# Side-chain edits in a nanobody designed against an HTH cro/C1-type protein

The target is an HTH cro/C1-type domain-containing protein from Cyanophyceae.

Target sequence: MIQKRDNLIQDRPEKPVHPGEVIADILEDLAITPTQFAKILGVSNQVVNEIIQGEQPITVDLAIRIGKAFGNGHRLWLNLQQKVDVWNAWQIHQQEYDQVLTLV

Starting nanobody, numbered sequentially along the chain: EVQLVESGGGLVQPGGSLTLSCAASGSSISGYTMAWYRQAPGKKRELVAGINYDGGTFYMDSVKGRFTISRDNAKNSVYLQMNSLRAEDTAVYYCAAIRIPSPSSYDLYWGQGTLVTVSS

Predicted complex (target, then binder):
């Protein structure tokens, strides 16, 4: 008997730190208000507030803007968002994902 | 570690000019975003101008067109040219060095400040 399921690599993420929480912490330490940050990014105040509250994902466009503003590039922000997206997908679709066969 | 020392503050008449300097030591600023903040008595510290490691700049609206931030990585220094000064520009000006290499870790260093007074 082949026990492939018992030996499968588990790809279930741990709950990640939301990029909005990281951004809010940085802005507080830098004494930058969300309104000033919106001006720095060239987006609306609502967009910044939604990012900070975790209600809007970090899109590619936003990652580029935020990465430029903080001087650390877009990859950091896209990676944080990807971890959130993977975690959210698993919360919704866990049973479906658990049924996917791992090929060798 | 980055140590920052501001200089160039002083008393100036409205309409006048000053150049602030920020000399860094301990580490190169070439990988840092550098910024000038100011704090007037009884007010919160506010971002005035910033310059990224690649030279891109940001200015608050009230100083745009009057102030110019620049950096010289070879001299490990940052400058703020302030023209057309107004009474409301009176504040202690602080230099900051900012680097955020990871989501959970960042470097933030402040200078001690230099006083700019714009008064008749």
């Amino acid at each position: 008997m082949i026990q492939k399921r018992d030996n499968l690599i588990q790809d279930r993420p741990e709950k990640p730190v939301h990029p909005g929480e990281v951004i809010a912490d940085i802005l507080e330490d830098l004494a930058i208000t969300p309104t000033q940050f919106a001006k720095i990014l060239g987006v609306s105040n609502q967009v910044v507030n939604e990012i900070i509250q975790g209600e809007q994902p970090i899109t590619v466009d936003l990652a580029i803007r935020i990465g430029k503003a903080f001087g650390n590039g877009h990859r950091l922000w896209l990676n944080l968002q990807q971890k959130v997206d993977v975690w959210n997908a698993w919360q919704i679709h866990q049973q479906e994902y658990d049924q996917v066969l791992t090929l060798v | 570690e980055v140590q920052l020392v501001e200089s160039g503050g002083g008393l100036v008449q409205p309409g006048g000019s000053l150049t602030l300097s920020c000399a860094a030591s301990g580490s190169s600023i070439s990988g840092y975003t550098m910024a000038w903040y100011r704090q007037a008595p009884g007010k919160k510290r506010e971002l005035v101008a910033g310059i990224n490691y690649d030279g891109g700049t940001f200015y608050m609206d009230s100083v745009k067109g009057r102030f110019t931030i620049s950096r010289d990585n070879a001299k490990n220094s940052v400058y703020l040219q302030m023209n057309s000064l107004r009474a409301e520009d009176t504040a202690v000006y602080y230099c900051a060095a900012i680097r955020i290499p990871s989501p959970s870790s960042y470097d933030l260093y402040w200078g001690q400040g230099t006083l700019v007074t714009v008064s008749s």

All structures and binding effects described here, however plausible, are computed rather than measured.

## Step 1. F58M and I100S

In the starting design, the first template, binder framework residue Phe58 rests on target Ile40. Ile100, in CDR3, contacts target Ile26 and Phe70, and its backbone hydrogen-bonds to Asn72. With F58M and I100S, predicted affinity falls. No reliable complex emerges, so lost hydrophobic contact is only a possible cause.

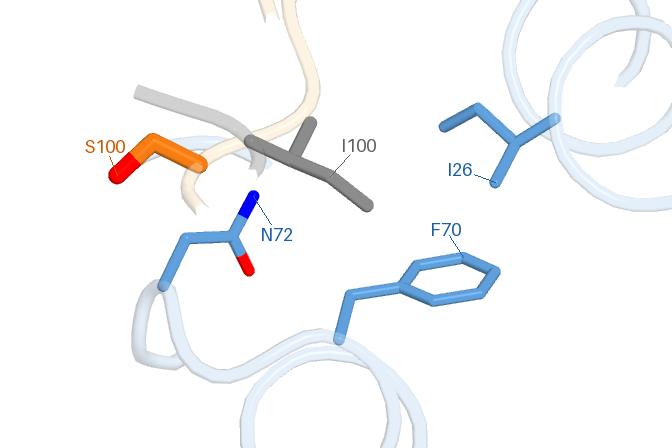
I100S, with the old side chain gray, the new one orange, and target Ile26, Phe70 and Asn72 blue. Only one of the repeated predictions is pictured each time, with dashes for its possible hydrogen bonds; the text goes by what most predictions agree on, which may be fewer bonds.

## Step 2. I98M and P103D

In CDR3, Ile98 touches target Leu30, and Pro103 lies against the target's helical residues Val22, Leu76 and Leu80. Together, I98M and P103D are expected to hurt. The binding mode is uncertain, but a carboxylate would plausibly be costly in that nonpolar patch.

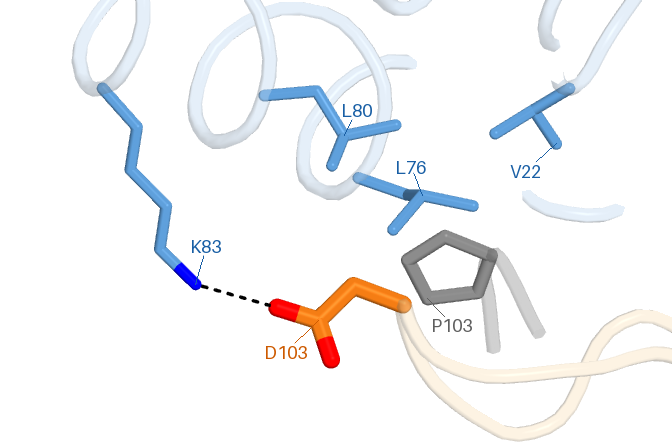
P103D near target Val22, Leu76, Leu80 and Lys83.

## Step 3. T33V and Y106R

Thr33 of CDR1 grazes target Phe70 and Gly71, while Tyr106 of CDR3 contacts target Ile26 and Asp29, hydrogen-bonding to the latter. Predicted affinity rises with T33V and Y106R, and both enter the template. Binder Val33 only brushes target Ala69, whereas Arg106 keeps the Ile26 contact and forms a salt bridge with Asp29. Charge pairing is the likelier cause, though neither edit is tested alone.

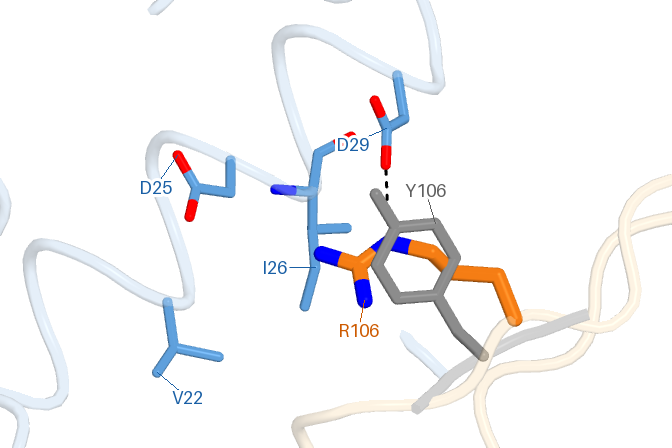
Y106R beside target Val22, Asp25, Ile26 and Asp29.

## Step 4. Y53N and P103A

Tyr53 of CDR2 lightly touches target Lys68 and Gly71, and binder Pro103 sits on target Leu76 and Leu80. Predicted affinity is higher after Y53N and P103A, which are carried forward. Asn53 makes no persistent contact, and Ala103 meets target Val22 and Leu80. A methyl group may fit this patch well, but either edit could be responsible.

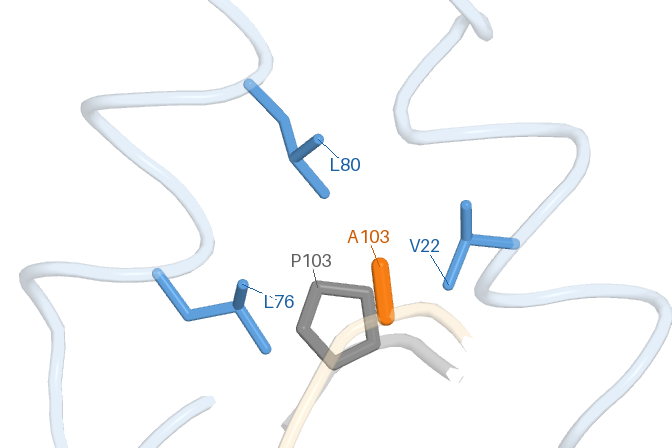
P103A with target Val22, Leu76 and Leu80.

## Step 5. I100L and R106Y

Binder Ile100 lies on target Ile26 and Phe70, and binder Arg106 pairs with target Asp29. With I100L and R106Y, predicted affinity falls sharply. Leu100 preserves isoleucine's contacts, but Tyr106 trades the salt bridge for a hydrogen bond and leaves Ile26. Binder Ala103 also loses target Val22. This supports a role for arginine's charge, although leucine's different branching may contribute.

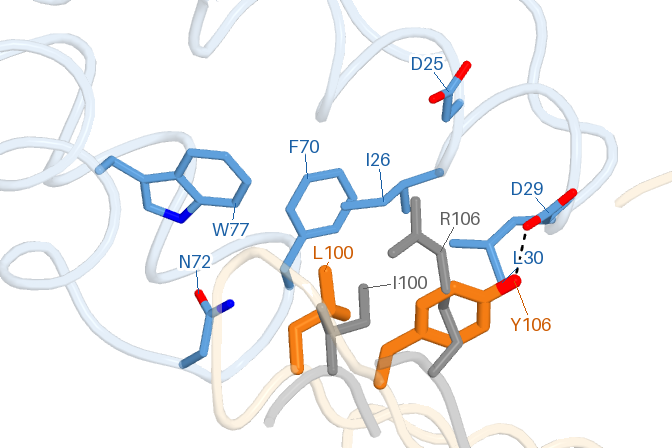
I100L and R106Y among target residues including Ile26, Asp29, Phe70 and Asn72.

## Step 6. S104R

S104R replaces a CDR3 serine that has no lasting target contact. Predicted affinity is essentially unchanged, and the template keeps serine. Arginine finds no partner either, which probably explains the indifference.

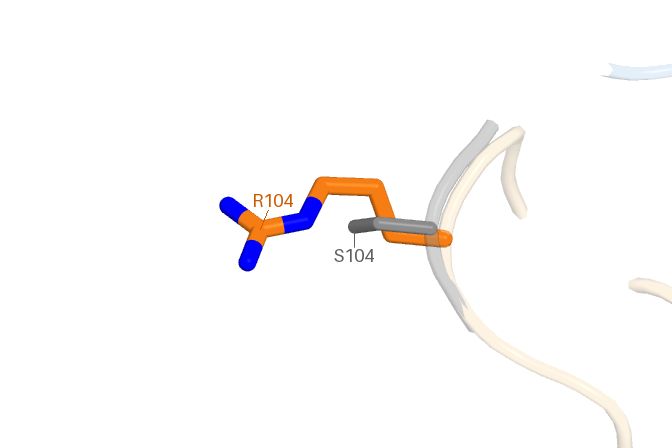
S104R, with no target residue near enough to draw.

## Step 7. F58P and S102Y

Binder Phe58 contacts target Ile40, and Ser102 of CDR3 skims target Leu76. F58P with S102Y is expected to hurt greatly. The nanobody shifts: Pro58 meets target Lys39 and Ile40, and Tyr102 engages target Ile26, Asp29, Leu30 and the Phe70 backbone. Binder Ile100 loses Ile26 and Phe70, and binder Asp54 loses its salt bridge to target Lys68. The new contacts apparently displace better ones, and proline may distort the framework strand.

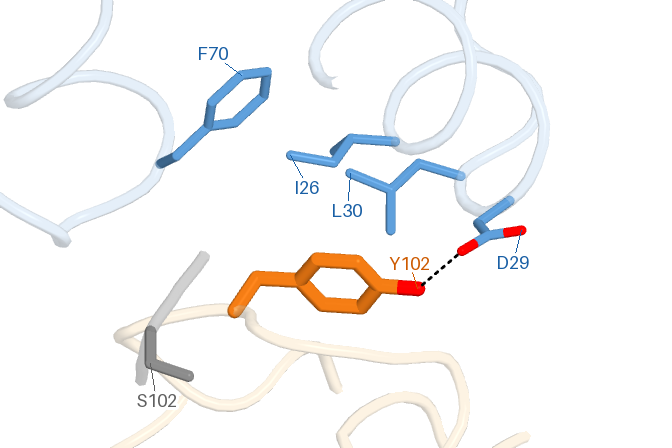
S102Y, with the old binder laid onto the new pose, near target Ile26, Asp29, Leu30 and Phe70.

## Step 8. D54Q and I100F

Asp54 of CDR2 pairs with target Lys68, while binder Ile100 covers target Ile26 and Phe70. D54Q and I100F give lower predicted affinity. Neutral Gln54 makes no stable contact. Phe100 retains both hydrophobic partners but loses the backbone hydrogen bond to target Asn72. The missing charge pair and the added bulk are both plausible causes.

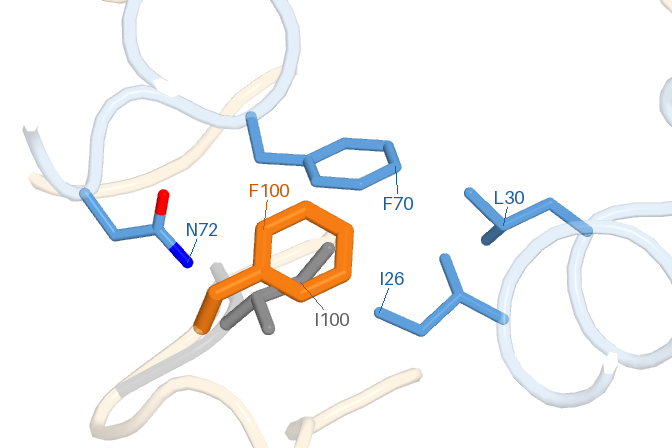
I100F against target Ile26, Leu30, Phe70 and Asn72.

## Step 9. F58K

F58K alone replaces the binder ring resting on target Ile40. Predicted affinity falls. Lysine still reaches Ile40, but a flexible, charged chain probably covers it less well, and neighboring target Lys39 carries the same charge.

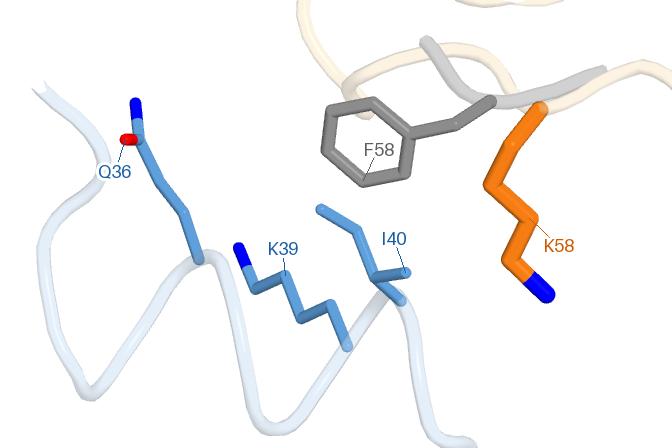
F58K beside target Gln36, Lys39 and Ile40.

## Step 10. V33A and S102P

Binder Val33 has only glancing contact with target Ala69, Phe70 and Gly71, as does binder Ser102 with target Leu76. After V33A and S102P, predicted affinity is much lower. Ala33 loses touch with the target, and Pro102 just brushes target Asn72 and Leu76. Binder Ala103 leaves target Val22 and Leu80, suggesting that proline reshapes CDR3, though trimming valine may also matter.

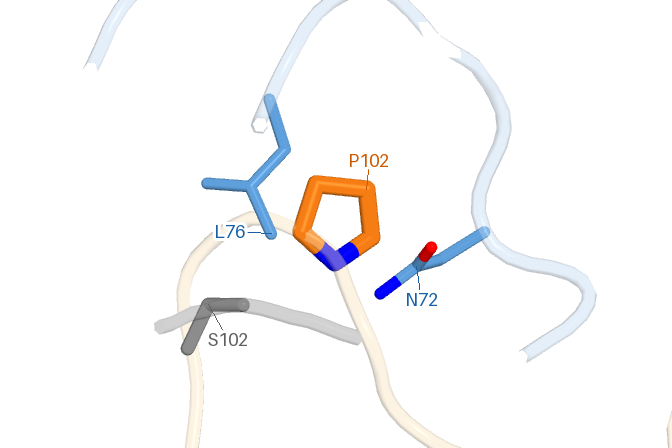
S102P near target Asn72 and Leu76.

## Step 11. D54E and S102I

D54E lengthens the binder's salt-bridge partner for target Lys68, and S102I replaces the serine grazing target Leu76. The pair is expected to hurt. Glu54 scarcely reaches Lys68, so charge alone does not secure the bridge. Ile102 gains target Leu30 and Phe70, but binder Ala103 again loses target Val22 and Leu80. These losses seem to outweigh the gains.

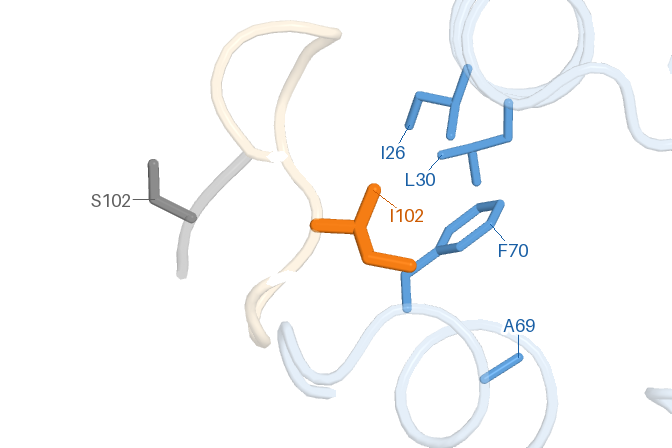
S102I, with the old binder laid onto the new pose, beside target Ile26, Leu30, Ala69 and Phe70.

## Step 12. I100Y

I100Y puts an aromatic ring where binder Ile100 meets target Ile26 and Phe70. Predicted affinity falls steeply. Tyrosine touches target Ile26 and Leu30 and hydrogen-bonds to Asp29, but leaves Phe70, while binder Arg106 loses Ile26. The larger, more polar side chain appears to fit this site poorly.

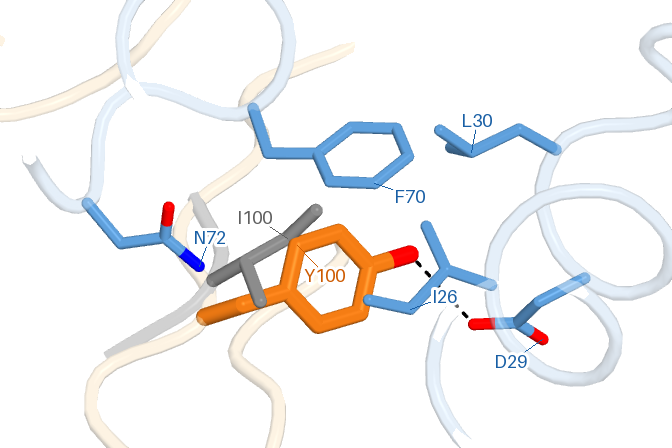
I100Y with target Ile26, Asp29, Leu30, Phe70 and Asn72.

## Step 13. P101L

P101L replaces a CDR3 proline with no consistent target contact. Predicted affinity rises, and the edit joins the template. Leucine has no regular partner either, but binder Val33 now settles against target Phe70, and binder Met60 against target Gln36. Binder Ile100 exchanges its backbone hydrogen bond to target Asn72 for packing. The benefit is probably indirect, perhaps from releasing proline's backbone constraint.

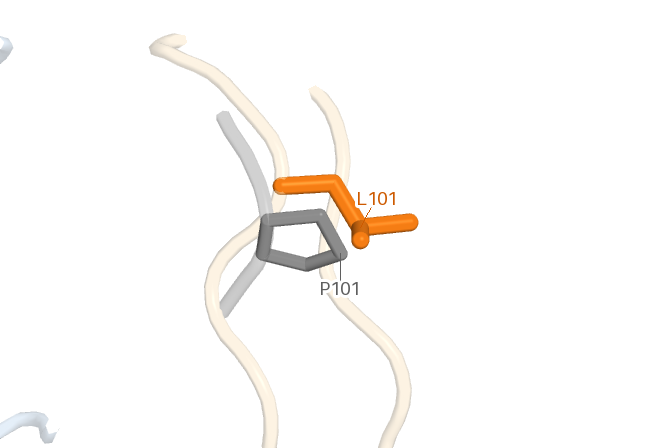
P101L, with no target residue within drawing distance.

## Step 14. V33F and D54Q

Binder Val33 rests on target Phe70, and binder Asp54 pairs with target Lys68. Predicted affinity is far lower with V33F and D54Q. Neither new residue holds a contact. Binder Asn53 also loses the hydrogen bond it makes in the template to the target's Gly71 backbone, and binder Met60 leaves target Gln36. An oversized ring and the lost salt bridge could both contribute.

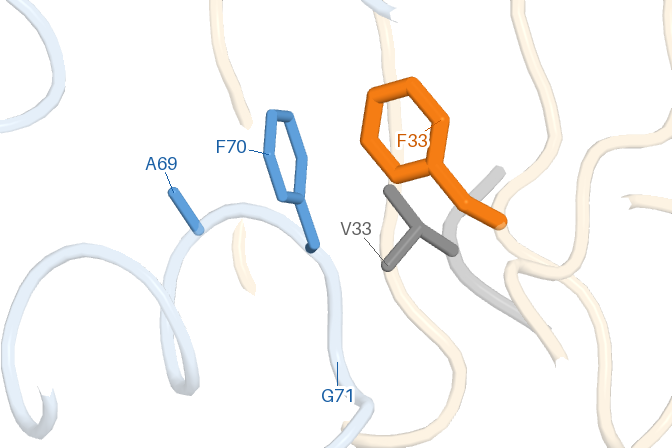
V33F near target Ala69, Phe70 and Gly71.

## Step 15. I100A

I100A shortens the binder side chain that contacts target Ile26, Phe70 and Asn72. This edit is expected to hurt badly. Alanine makes backbone hydrogen bonds to Phe70 and Asn72 but no longer packs against Ile26 or Phe70, and binder Asn53 and Met60 lose contacts too. Backbone bonds apparently cannot replace isoleucine's buried nonpolar surface.

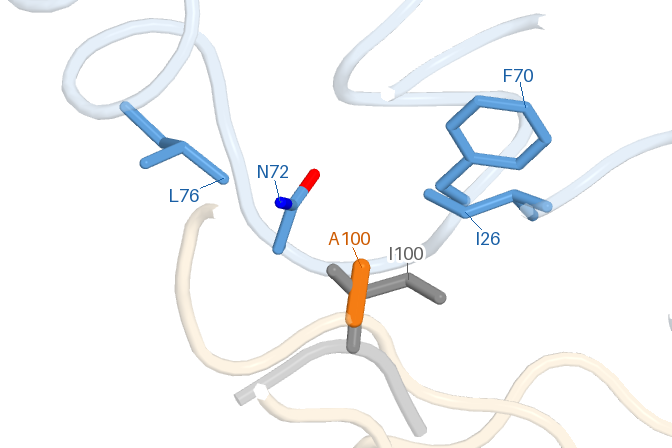
I100A with target Ile26, Phe70, Asn72 and Leu76.

## Step 16. A103Y and L108E

In CDR3, Ala103 touches target Leu80, and Leu108 touches target Leu30. With A103Y and L108E, predicted affinity is lower. Tyr103 adds target Val17 and Val22, and binder Arg106 gains a salt bridge to target Asp25. Glu108 keeps Leu30 but lies close to target Asp29, where repulsion may outweigh those gains. Tyrosine's own effect remains unresolved.

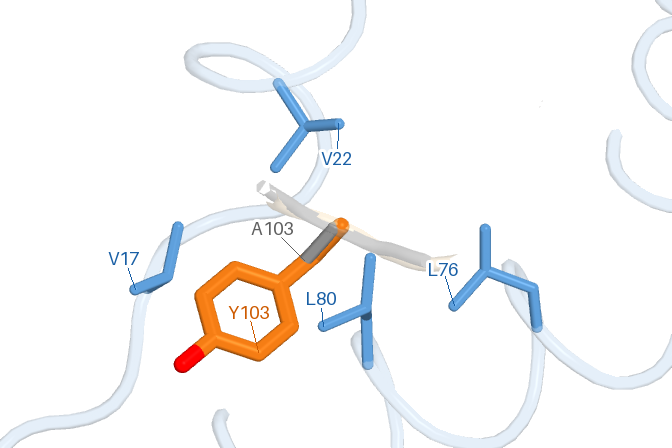
A103Y among target Val17, Val22, Leu76 and Leu80.

## Step 17. D54T and F58Y

D54T and F58Y alter the binder's partners for target Lys68 and Ile40, respectively. Predicted affinity stays about level, so the template stands. Thr54 hydrogen-bonds to Lys68. Tyr58 keeps Ile40 and hydrogen-bonds to target Gln36, which binder Met60 leaves. The edits may each be neutral or may offset one another.

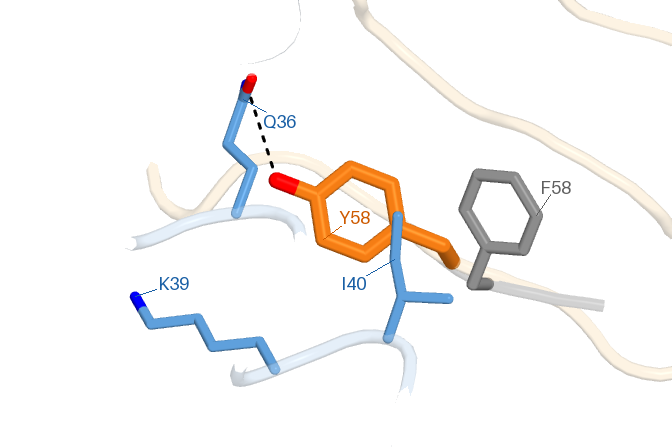
F58Y beside target Gln36, Lys39 and Ile40.

## The final design and the target's preferences

The best design carries T33V, Y53N, P101L, P103A and Y106R. Its predicted affinity is far higher than the starting nanobody's, and its interface is modelled with moderate confidence.

Final sequence: EVQLVESGGGLVQPGGSLTLSCAASGSSISGYVMAWYRQAPGKKRELVAGINNDGGTFYMDSVKGRFTISRDNAKNSVYLQMNSLRAEDTAVYYCAAIRILSASSRDLYWGQGTLVTVSS

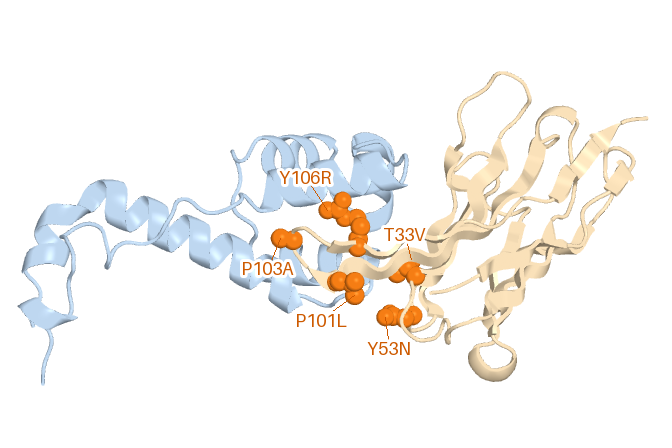
The final complex, with the target pale blue, the binder pale orange and the changed side chains as orange spheres.

The predictions most clearly favor isoleucine at binder position 100, against target Ile26 and Phe70, where alanine and tyrosine are each much worse. At binder position 58, an aromatic ring appears to suit target Ile40, and at 101 leucine outperforms proline despite having no steady contact.

Paired edits suggest, less firmly, binder Arg106 opposite target Asp29, Val33 against target Phe70, and a small nonpolar residue at 103 near target Leu80. Position 54 seems to need a short partner for target Lys68, either aspartate or possibly threonine. Binder Tyr37, Ile98 and Leu108 cover target Leu30, while the untested framework residues Leu47 and Asp61 meet target Ile32 and Lys39.

The predictions argue against acidic residues near target Asp29 or the Val22 and Leu80 patch, and against bulky residues or proline at binder position 102, though these too come only from paired edits. Overall, they favor preserving snug hydrophobic packing and established charge pairs over adding contacts that disturb them.